Biochemist: The surface in question is a mostly loop-built face of the Zinc finger CHCC-type domain-containing protein from Pseudomonadota, bordered by a short strand and a turn of helix. An antibody Fv covers it, and residues are counted straight along each chain.
Target sequence: MISDKKAKHETVQLDGDQLPAFCPNPAMPVWNTHPKVYLDVTKTGKATCPYCGTVYTLKPGAKVHSH
Starting heavy and light chains: VH: EVQLQESGPGLVKPSETLSLTCTVSGFSLSNSPISWVRQPPGKGLEWLGVMKVGGGAYYNSVFKSRLTISKDNSKNQVSLKLSSVTAADTAVYYCARLRIYTTLIDYWGQGTLVTVSS VL: DIVLTQSPDSLAVSLGERATINCRASESLLVLGTNLLHWFQQKPGQPPKLLIYRASTRASGIPDRFSGSGSRTDFTLTISSLQAEDVAVYYCHQDREEPYTFGGGTKVEIK

This is the structural model for those sequences.
């Protein structure tokens, strides 16, 4: 079995319970040194980090917790 | 069942290095970041740092010069080393699991008391 | 650093009565409609346990007598009918901004 080591953290799929999305997240390599930024995935279901290009998506049908 | 267990020497001499191990079960370190938090006796909680899923650590700047966090996925272990300890480092030390992609602590270990005694 | 100030430091409440614990943050914890403020319960001799997250969501297995409310900088943990097993120190915690910080704790006892 070959691990897909080429997968960058370009796409992070989130449940509503994992919001708000932010980058860099704790699953990312430590070399990602850009400033922390929160990303709104609820408007279109998708947001892209302006620093590293990592794409965050909201799972289809995910329930969003808000105030 | 998610479990985290801290282990290591309960007594450390001043100026030496405190070394602890967190052994996990019921989940994979490849899916969950691990944080270290300490609690001096009779006092509140202090965040020390986090071991990220992909390796590498982020440290509270107060401790950064003295603190090393590392992991061994094959042993299901995360390690903490704090150098040059003083009596102020006496505390119960906890490891804790973060939900993936978040900084939310959802499970804590039992804690281990480390006493720094001259 | 975001400072969390809890009040009161300690509180004694009769069994079955309401306990109210406050946490005030030095900066807003509201991010994209979500408050990054959490509550932990630490019973004597035990590690902390997640009680409420994101200000108002009960963690799995937490009885419905525990509720959280508030937004931005002012948050409240309420125990609607105190039980003997609720004797603990309660901590608020923020993870909006590093270093992640805890409140000083509120000790709840039976009157």
């Amino acid at each position: 079995m070959i691990s897909d080591k080429k997968a960058k953290h370009e796409t992070v799929q989130l449940d509503g319970d994992q919001l708000p999305a932010f980058c860099p997240n704790p699953a990312m390599p430590v070399w990602n040194t850009h400033p922390k930024v929160y990303l709104d995935v609820t408007k279109t279901g998708k947001a892209t980090c302006p620093y590293c290009g990592t794409v965050y998506t909201l799972k289809p049908g995910a329930k969003v917790h808000s105030h | 069942e998610v479990q985290l267990q801290e282990s290591g020497p309960g007594l450390v001499k001043p100026s030496e290095t405190l070394s602890l191990t967190c052994t996990v079960s019921g989940f994979s370190l490849s899916n969950s970041p691990i944080s270290w938090v300490r609690q001096p006796p009779g006092k509140g909680l202090e965040w020390l740092g986090v071991m990220k899923v992909g390796g590498g650590a982020y440290y509270n700047s107060v401790f950064k010069s003295r603190l090393t966090i590392s992991k061994d996925n094959s042993k299901n272990q995360v390690s903490l080393k704090l150098s040059s300890v003083t009596a102020a480092d006496t505390a119960v030390y906890y490891c804790a699991r973060l939900r993936i992609y978040t900084t939310l602590i959802d499970y804590w270990g039992q804690g281990t008391l480390v006493t720094v005694s001259s | 650093d975001i400072v969390l100030t809890q009040s009161p430091d300690s509180l004694a409440v009769s069994l079955g009565e309401r306990a109210t614990i406050n946490c005030r943050a030095s900066e807003s914890l509201l991010v994209l409609g979500t408050n990054l403020l959490h509550w932990f319960q630490q019973k004597p001799g035990q590690p902390p346990k997640l009680l409420i997250y994101r200000a108002s969501t009960r963690a799995s297995g937490i009885p419905d007598r525990f509720s959280g409310s508030g937004s931005r900088t002012d948050f409240t943990l309420t125990i609607s009918s105190l039980q003997a097993e609720d004797v603990a120190v309660y901590y608020c915690h923020q993870d909006r901004e590093e270093p992640y910080t805890f409140g000083g704790g509120t000790k709840v006892e039976i009157k």
What does each chain touch?

Structural biologist: The heavy chain covers target P26 and A27 with CDR-H2, while Y101 in CDR-H3 lies against V12, L14 and A27. The light chain's CDR-L1 rests its greasy side chains on P20, Y38 and L39, and light-chain Y53 and R54 hold D17. Bear in mind that the structures and the binding outcomes alike are computed: they are predictions from a computational model, not measurements.

Biochemist: The first variant carries three mutations: heavy-chain G54F in CDR-H2, heavy-chain Y101T in CDR-H3 and light-chain R54K in CDR-L2. How does it fare?

Structural biologist: It ranks far worse, so the starting design remains the incumbent. Before the change, G54 hardly reaches target A27, Y101 covers V12, L14 and A27, and the R54 side chain hydrogen-bonds to the backbone of D17 and L19. The model finds no reliable placement for the variant, so there are no new contacts to read. Threonine's lack of bulk at 101 may contribute, but three mutations came together and the blame can't be divided.

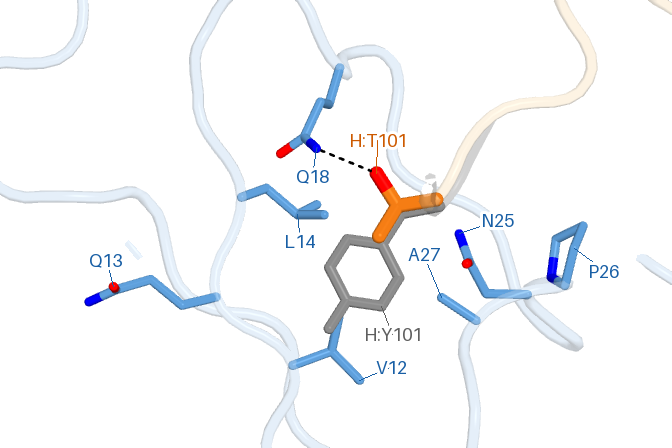
Heavy-chain Y101T, with the old side chain gray, the new one orange and target residues including V12, L14 and A27 blue. In every panel, a dashed line is a polar contact in that particular model; only those that persist from model to model count as bonds in the text.

Biochemist: Y101T comes up again, now with heavy-chain K52E in CDR-H2 and light-chain Y53F in the framework beside CDR-L2.

Structural biologist: That variant ranks worse, and the incumbent stands. K52 had rested on target P26, and Y53 had hydrogen-bonded to D17. Phenylalanine has no hydroxyl, so that bond cannot form, which probably hurts. Again the model offers no dependable pose, and no single mutation can be singled out.

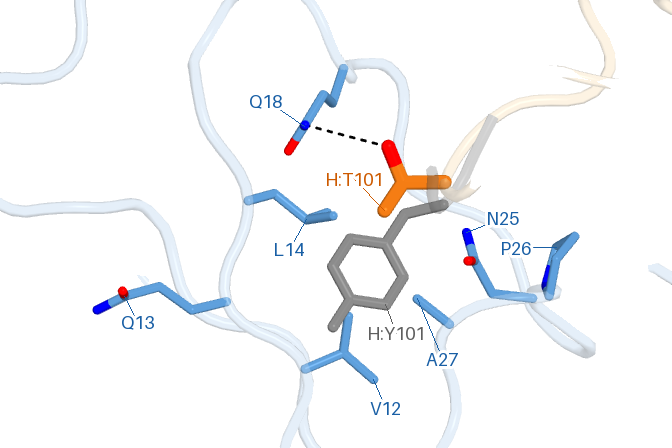
Heavy-chain Y101T beside target residues V12, L14, Q18 and A27.

Biochemist: What about heavy-chain K52T and Y101D together with light-chain V31L in CDR-L1?

Structural biologist: Far less likely to bind, by the model; the incumbent is unchanged. Y101 sat on greasy V12, L14 and A27, a patch where aspartate's negative charge is presumably unwelcome. K52 had touched P26, and light-chain V31 had touched P20 and Y38. With no trustworthy pose for the variant, the share owed to each mutation stays unknown.

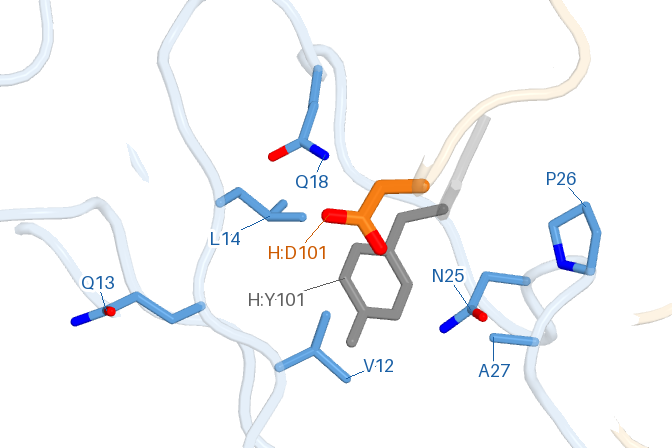
Heavy-chain Y101D, laid onto the earlier design's pose, near target V12, L14 and A27.

Biochemist: Now two light-chain mutations in CDR-L1, L30E and L32I.

Structural biologist: This variant ranks level with the incumbent, which is kept. Position 30 has no steady contact with the target before or after. At 32, isoleucine covers Y38, L39 and D40 just as leucine did, as its similar size and greasiness would suggest. Light-chain R96 loses its backbone hydrogen bond to K36, with no visible effect on the ranking.

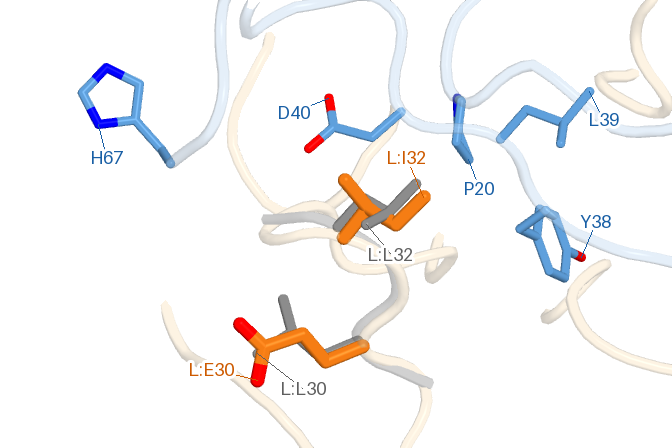
Light-chain L32I and L30E near target P20, Y38, L39 and D40.

Biochemist: Next, heavy-chain Y101R with light-chain R96K, the latter in CDR-L3.

Structural biologist: No real change in rank, so neither is carried forward. R101 still lies along target V12 and L14, adds Q18 and a backbone hydrogen bond to N25, and gives up A27. Arginine is long enough to keep covering much of this patch, which may be why it is tolerated. K96 keeps the backbone hydrogen bonds to K36 and Y38.

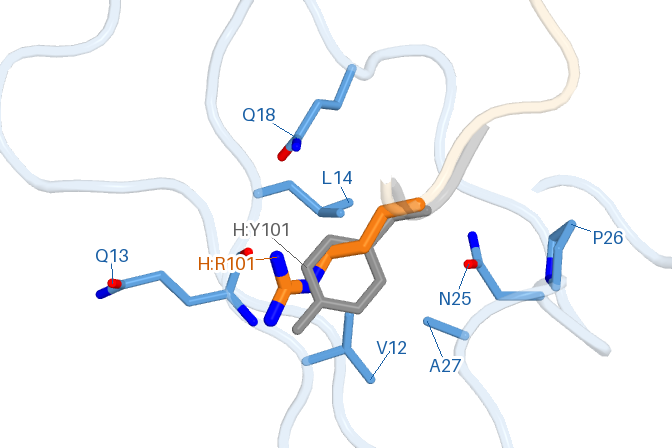
Heavy-chain Y101R near target V12, L14, Q18 and N25.

Biochemist: And heavy-chain P33Q alone, in CDR-H1?

Structural biologist: It ranks about even with the incumbent, which stays. Glutamine still rests on target P26, as proline did, so the one contact at this position survives. Light-chain R96 again drops its bond to K36.

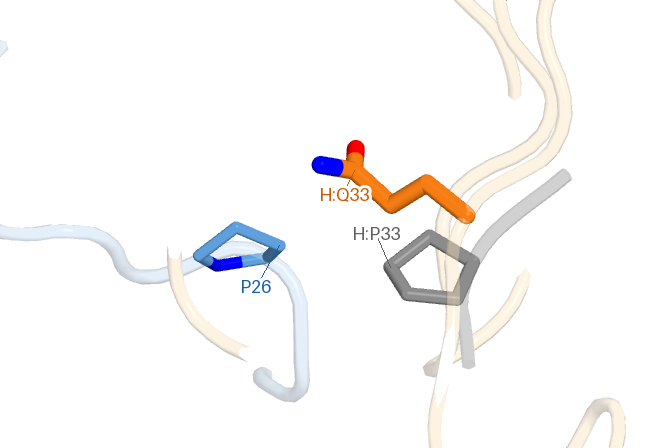
Heavy-chain P33Q beside target P26.

Biochemist: Light-chain R96K by itself?

Structural biologist: As likely to bind as the incumbent, by the model, and not adopted. The hydrogen bonds to target K36 and Y38 come from this residue's backbone, so a side-chain change that keeps the positive charge would be expected to matter little.

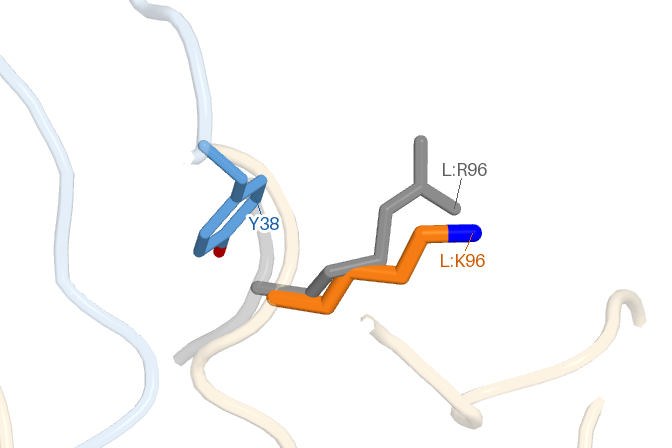
Light-chain R96K beside target Y38.

Biochemist: Then heavy-chain V53A in CDR-H2 with light-chain T34I in CDR-L1.

Structural biologist: This one ranks better and becomes the new incumbent. A53 keeps the backbone hydrogen bond with target P26 and still touches A27, despite being smaller. I34 covers L19 as well as P20, where threonine touched only P20. The extra greasy surface may help, but the two mutations were never separated.

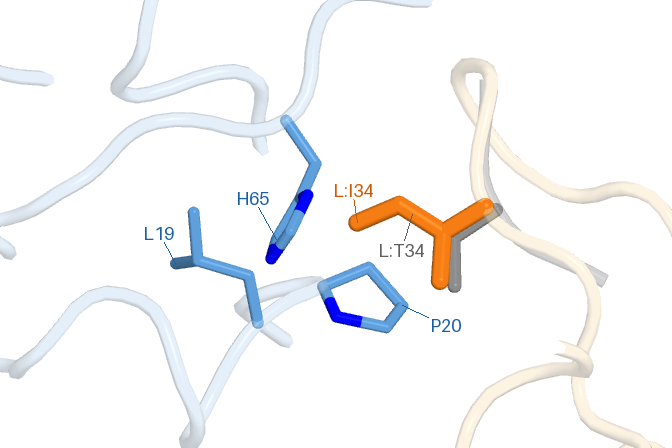
Light-chain T34I near target L19, P20 and H65.

Biochemist: On that new incumbent, heavy-chain I100R in CDR-H3?

Structural biologist: Better again, and since it is a single mutation, the gain belongs to it. It is carried forward. The listed contact at 100 doesn't change: a backbone hydrogen bond to target Q18. Next door, heavy-chain R99 now bonds to the backbone of D17 and rests on it. Added positive charge near an acidic residue may be favorable, though the contacts don't prove it.

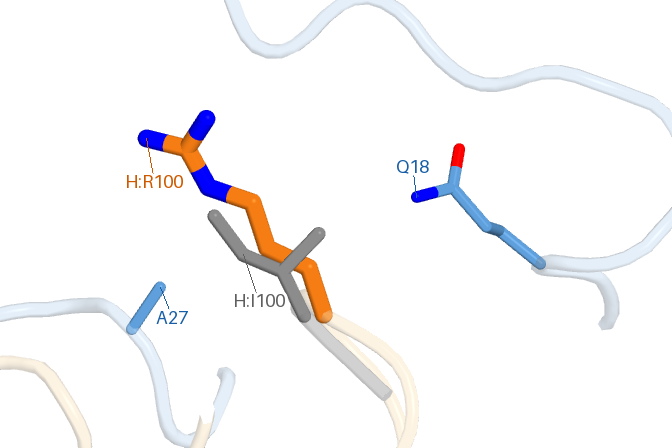
Heavy-chain I100R near target Q18 and A27.

Biochemist: Heavy-chain K52R, alone?

Structural biologist: Its rank is essentially the incumbent's, so lysine stays. Arginine has the same charge and still rests on target P26. Elsewhere, R99 lets go of D17, G54 loses its backbone bond with A27, and Y101 picks up N25. Those shifts don't move the ranking.

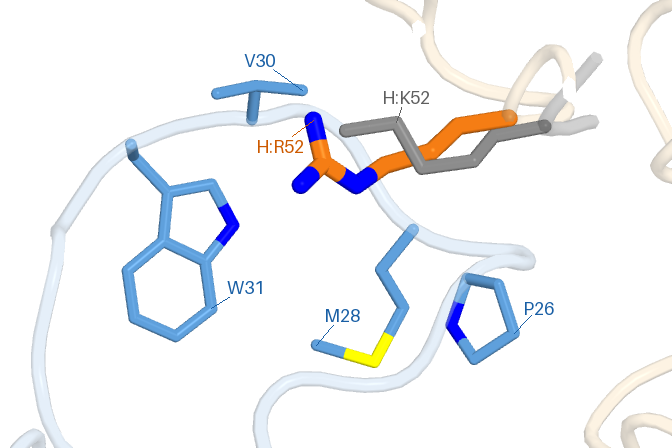
Heavy-chain K52R near target P26, M28 and W31.

Biochemist: A triple variant next: heavy-chain R99N, with light-chain L32N and I34D.

Structural biologist: It ranks far worse, and the incumbent holds. R99 had been on D17, L32 on Y38, L39 and D40, and I34 on L19 and P20. The model can't place the variant with any assurance. Polar and charged groups probably suit the greasy light-chain contacts poorly, but losing R99 could matter too.

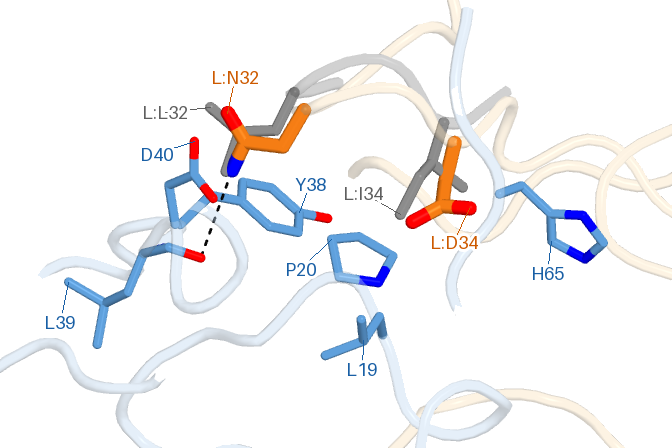
Light-chain L32N and I34D near target L19, P20, Y38 and L39.

Biochemist: Heavy-chain Y58N, at the far end of CDR-H2?

Structural biologist: Neither better nor worse, by the model, so it isn't kept. Tyrosine only grazes target P26 here, and asparagine makes no lasting contact, so little was at stake. R99 and Y101 shift their contacts much as they did with K52R.

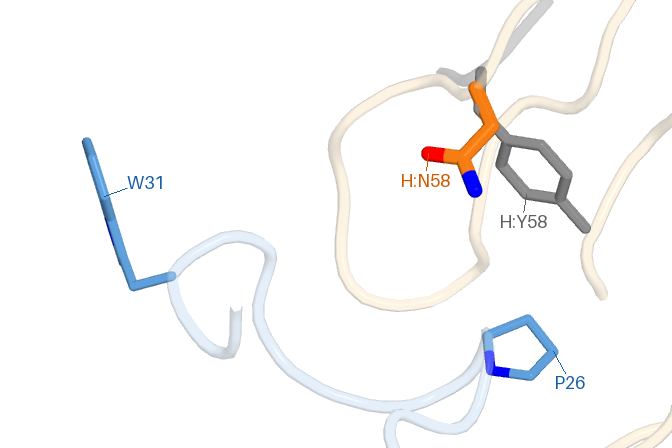
Heavy-chain Y58N near target P26 and W31.

Biochemist: Three heavy-chain mutations now: P33G, R100K and Y101W.

Structural biologist: Far worse in rank, with the incumbent retained. W101 keeps V12, L14 and A27 and adds Q18 and N25, while K100 keeps its backbone bond to Q18. G33, having no side chain, loses P26, and R99 no longer rests on D17. Those losses hardly seem enough to explain so large a drop, and the culprit can't be isolated.

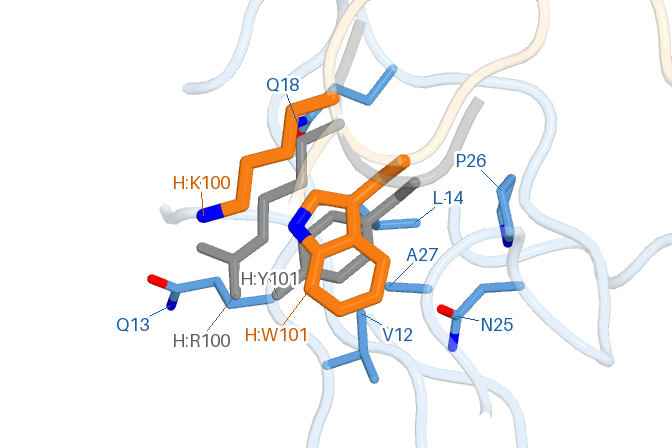
Heavy-chain Y101W and R100K near target V12, L14, Q18 and N25.

Biochemist: Heavy-chain K52S, with light-chain R54K and R96K?

Structural biologist: More likely to bind, by the model, and the new incumbent. S52 still touches target P26, and its small polar side chain now hydrogen-bonds to the backbone of M28, a plausible source of help. K54 keeps its bonds to the backbone of D17 and L19 but loses G16. Heavy-chain R99 forms a salt bridge with D17, and Y58 settles on W31. R96K made no difference alone in an earlier background; the other two weren't tested separately.

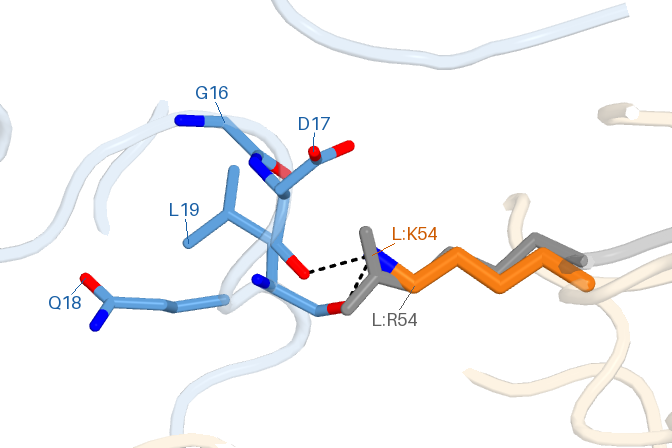
Light-chain R54K near target G16, D17, Q18 and L19.

Biochemist: Heavy-chain G54Y on its own?

Structural biologist: That ranks worse, and the incumbent stays. Tyrosine gains contact with target M28 and P29, but the backbone hydrogen bond between G54 and A27 disappears, as does S52's bond to M28. The added bulk probably disturbs this tight stretch.

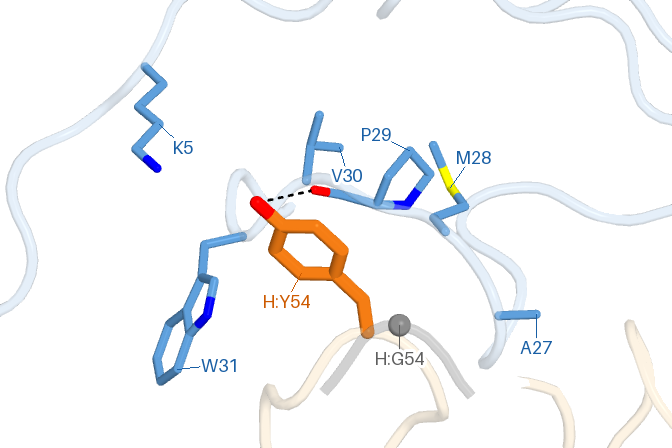
Heavy-chain G54Y near target A27, M28 and P29.

Biochemist: And heavy-chain S52D with A57V, both in CDR-H2?

Structural biologist: Far worse, so the incumbent survives. S52 had held P26 and M28, while A57 scarcely met W31. No dependable pose emerges. Aspartate's negative charge may be the problem at 52, but valine came with it.

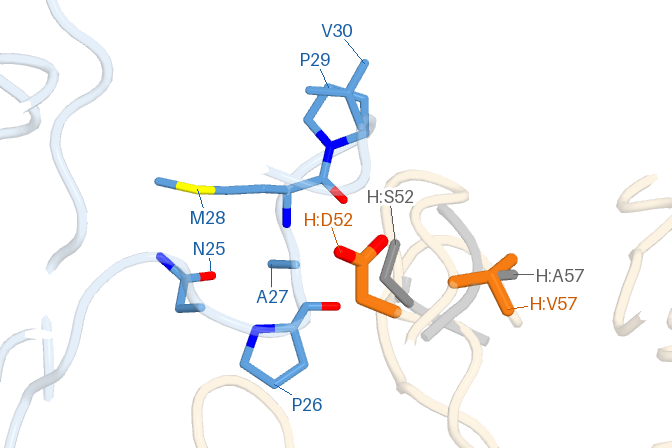
Heavy-chain S52D and A57V, laid onto the earlier design's pose, near target P26, M28 and P29.

Biochemist: So which design finishes on top?

Structural biologist: The variant that brought in K52S, R54K and R96K, on top of V53A, T34I and I100R. It ranks far better than the starting design, though the model is only moderately confident in its interface.
Final heavy and light chains: VH: EVQLQESGPGLVKPSETLSLTCTVSGFSLSNSPISWVRQPPGKGLEWLGVMSAGGGAYYNSVFKSRLTISKDNSKNQVSLKLSSVTAADTAVYYCARLRRYTTLIDYWGQGTLVTVSS VL: DIVLTQSPDSLAVSLGERATINCRASESLLVLGINLLHWFQQKPGQPPKLLIYKASTRASGIPDRFSGSGSRTDFTLTISSLQAEDVAVYYCHQDKEEPYTFGGGTKVEIK

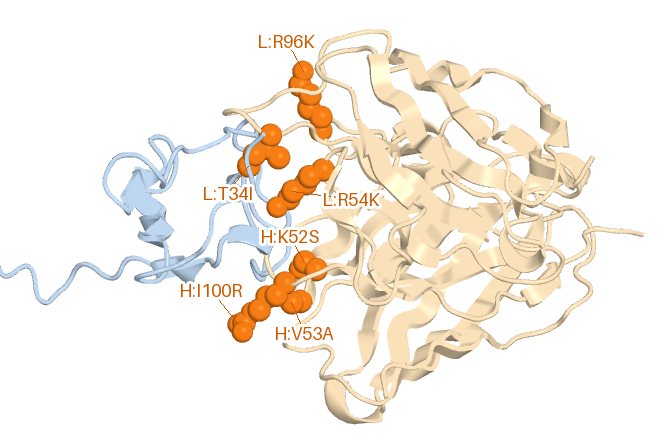
The whole final complex, target pale blue and binder pale orange, with side chains that differ from the start as orange spheres.

Biochemist: What does this target want from a binder?

Structural biologist: The predictions favor a compact CDR-H2 over target P26 to P29: glycine at heavy-chain 54, where tyrosine alone costs rank, and a small residue such as alanine at 53. At 52, serine appears in a winning combination and arginine matches lysine, while both acids appear only in losing ones. In CDR-H3, arginine at 100 is the clearest single gain, and R99 can pair with D17. Position 101 seems to need reach across V12 and L14: tyrosine serves, arginine is tolerated with R96K, and threonine and aspartate appear only in failures. Tryptophan failed too, in company, so size alone is no guarantee.

On the light chain, keep 32 and 34 greasy against L19, P20, Y38 and L39; polar replacements there fell in a losing group. Y53 and a basic residue at 54 hold the D17 region, and 96 works through its backbone, so lysine or arginine will do. Avoid acids at heavy-chain 52 and 101 and bulk at 54, remembering that only the warning about 54 rests on a mutation tested alone.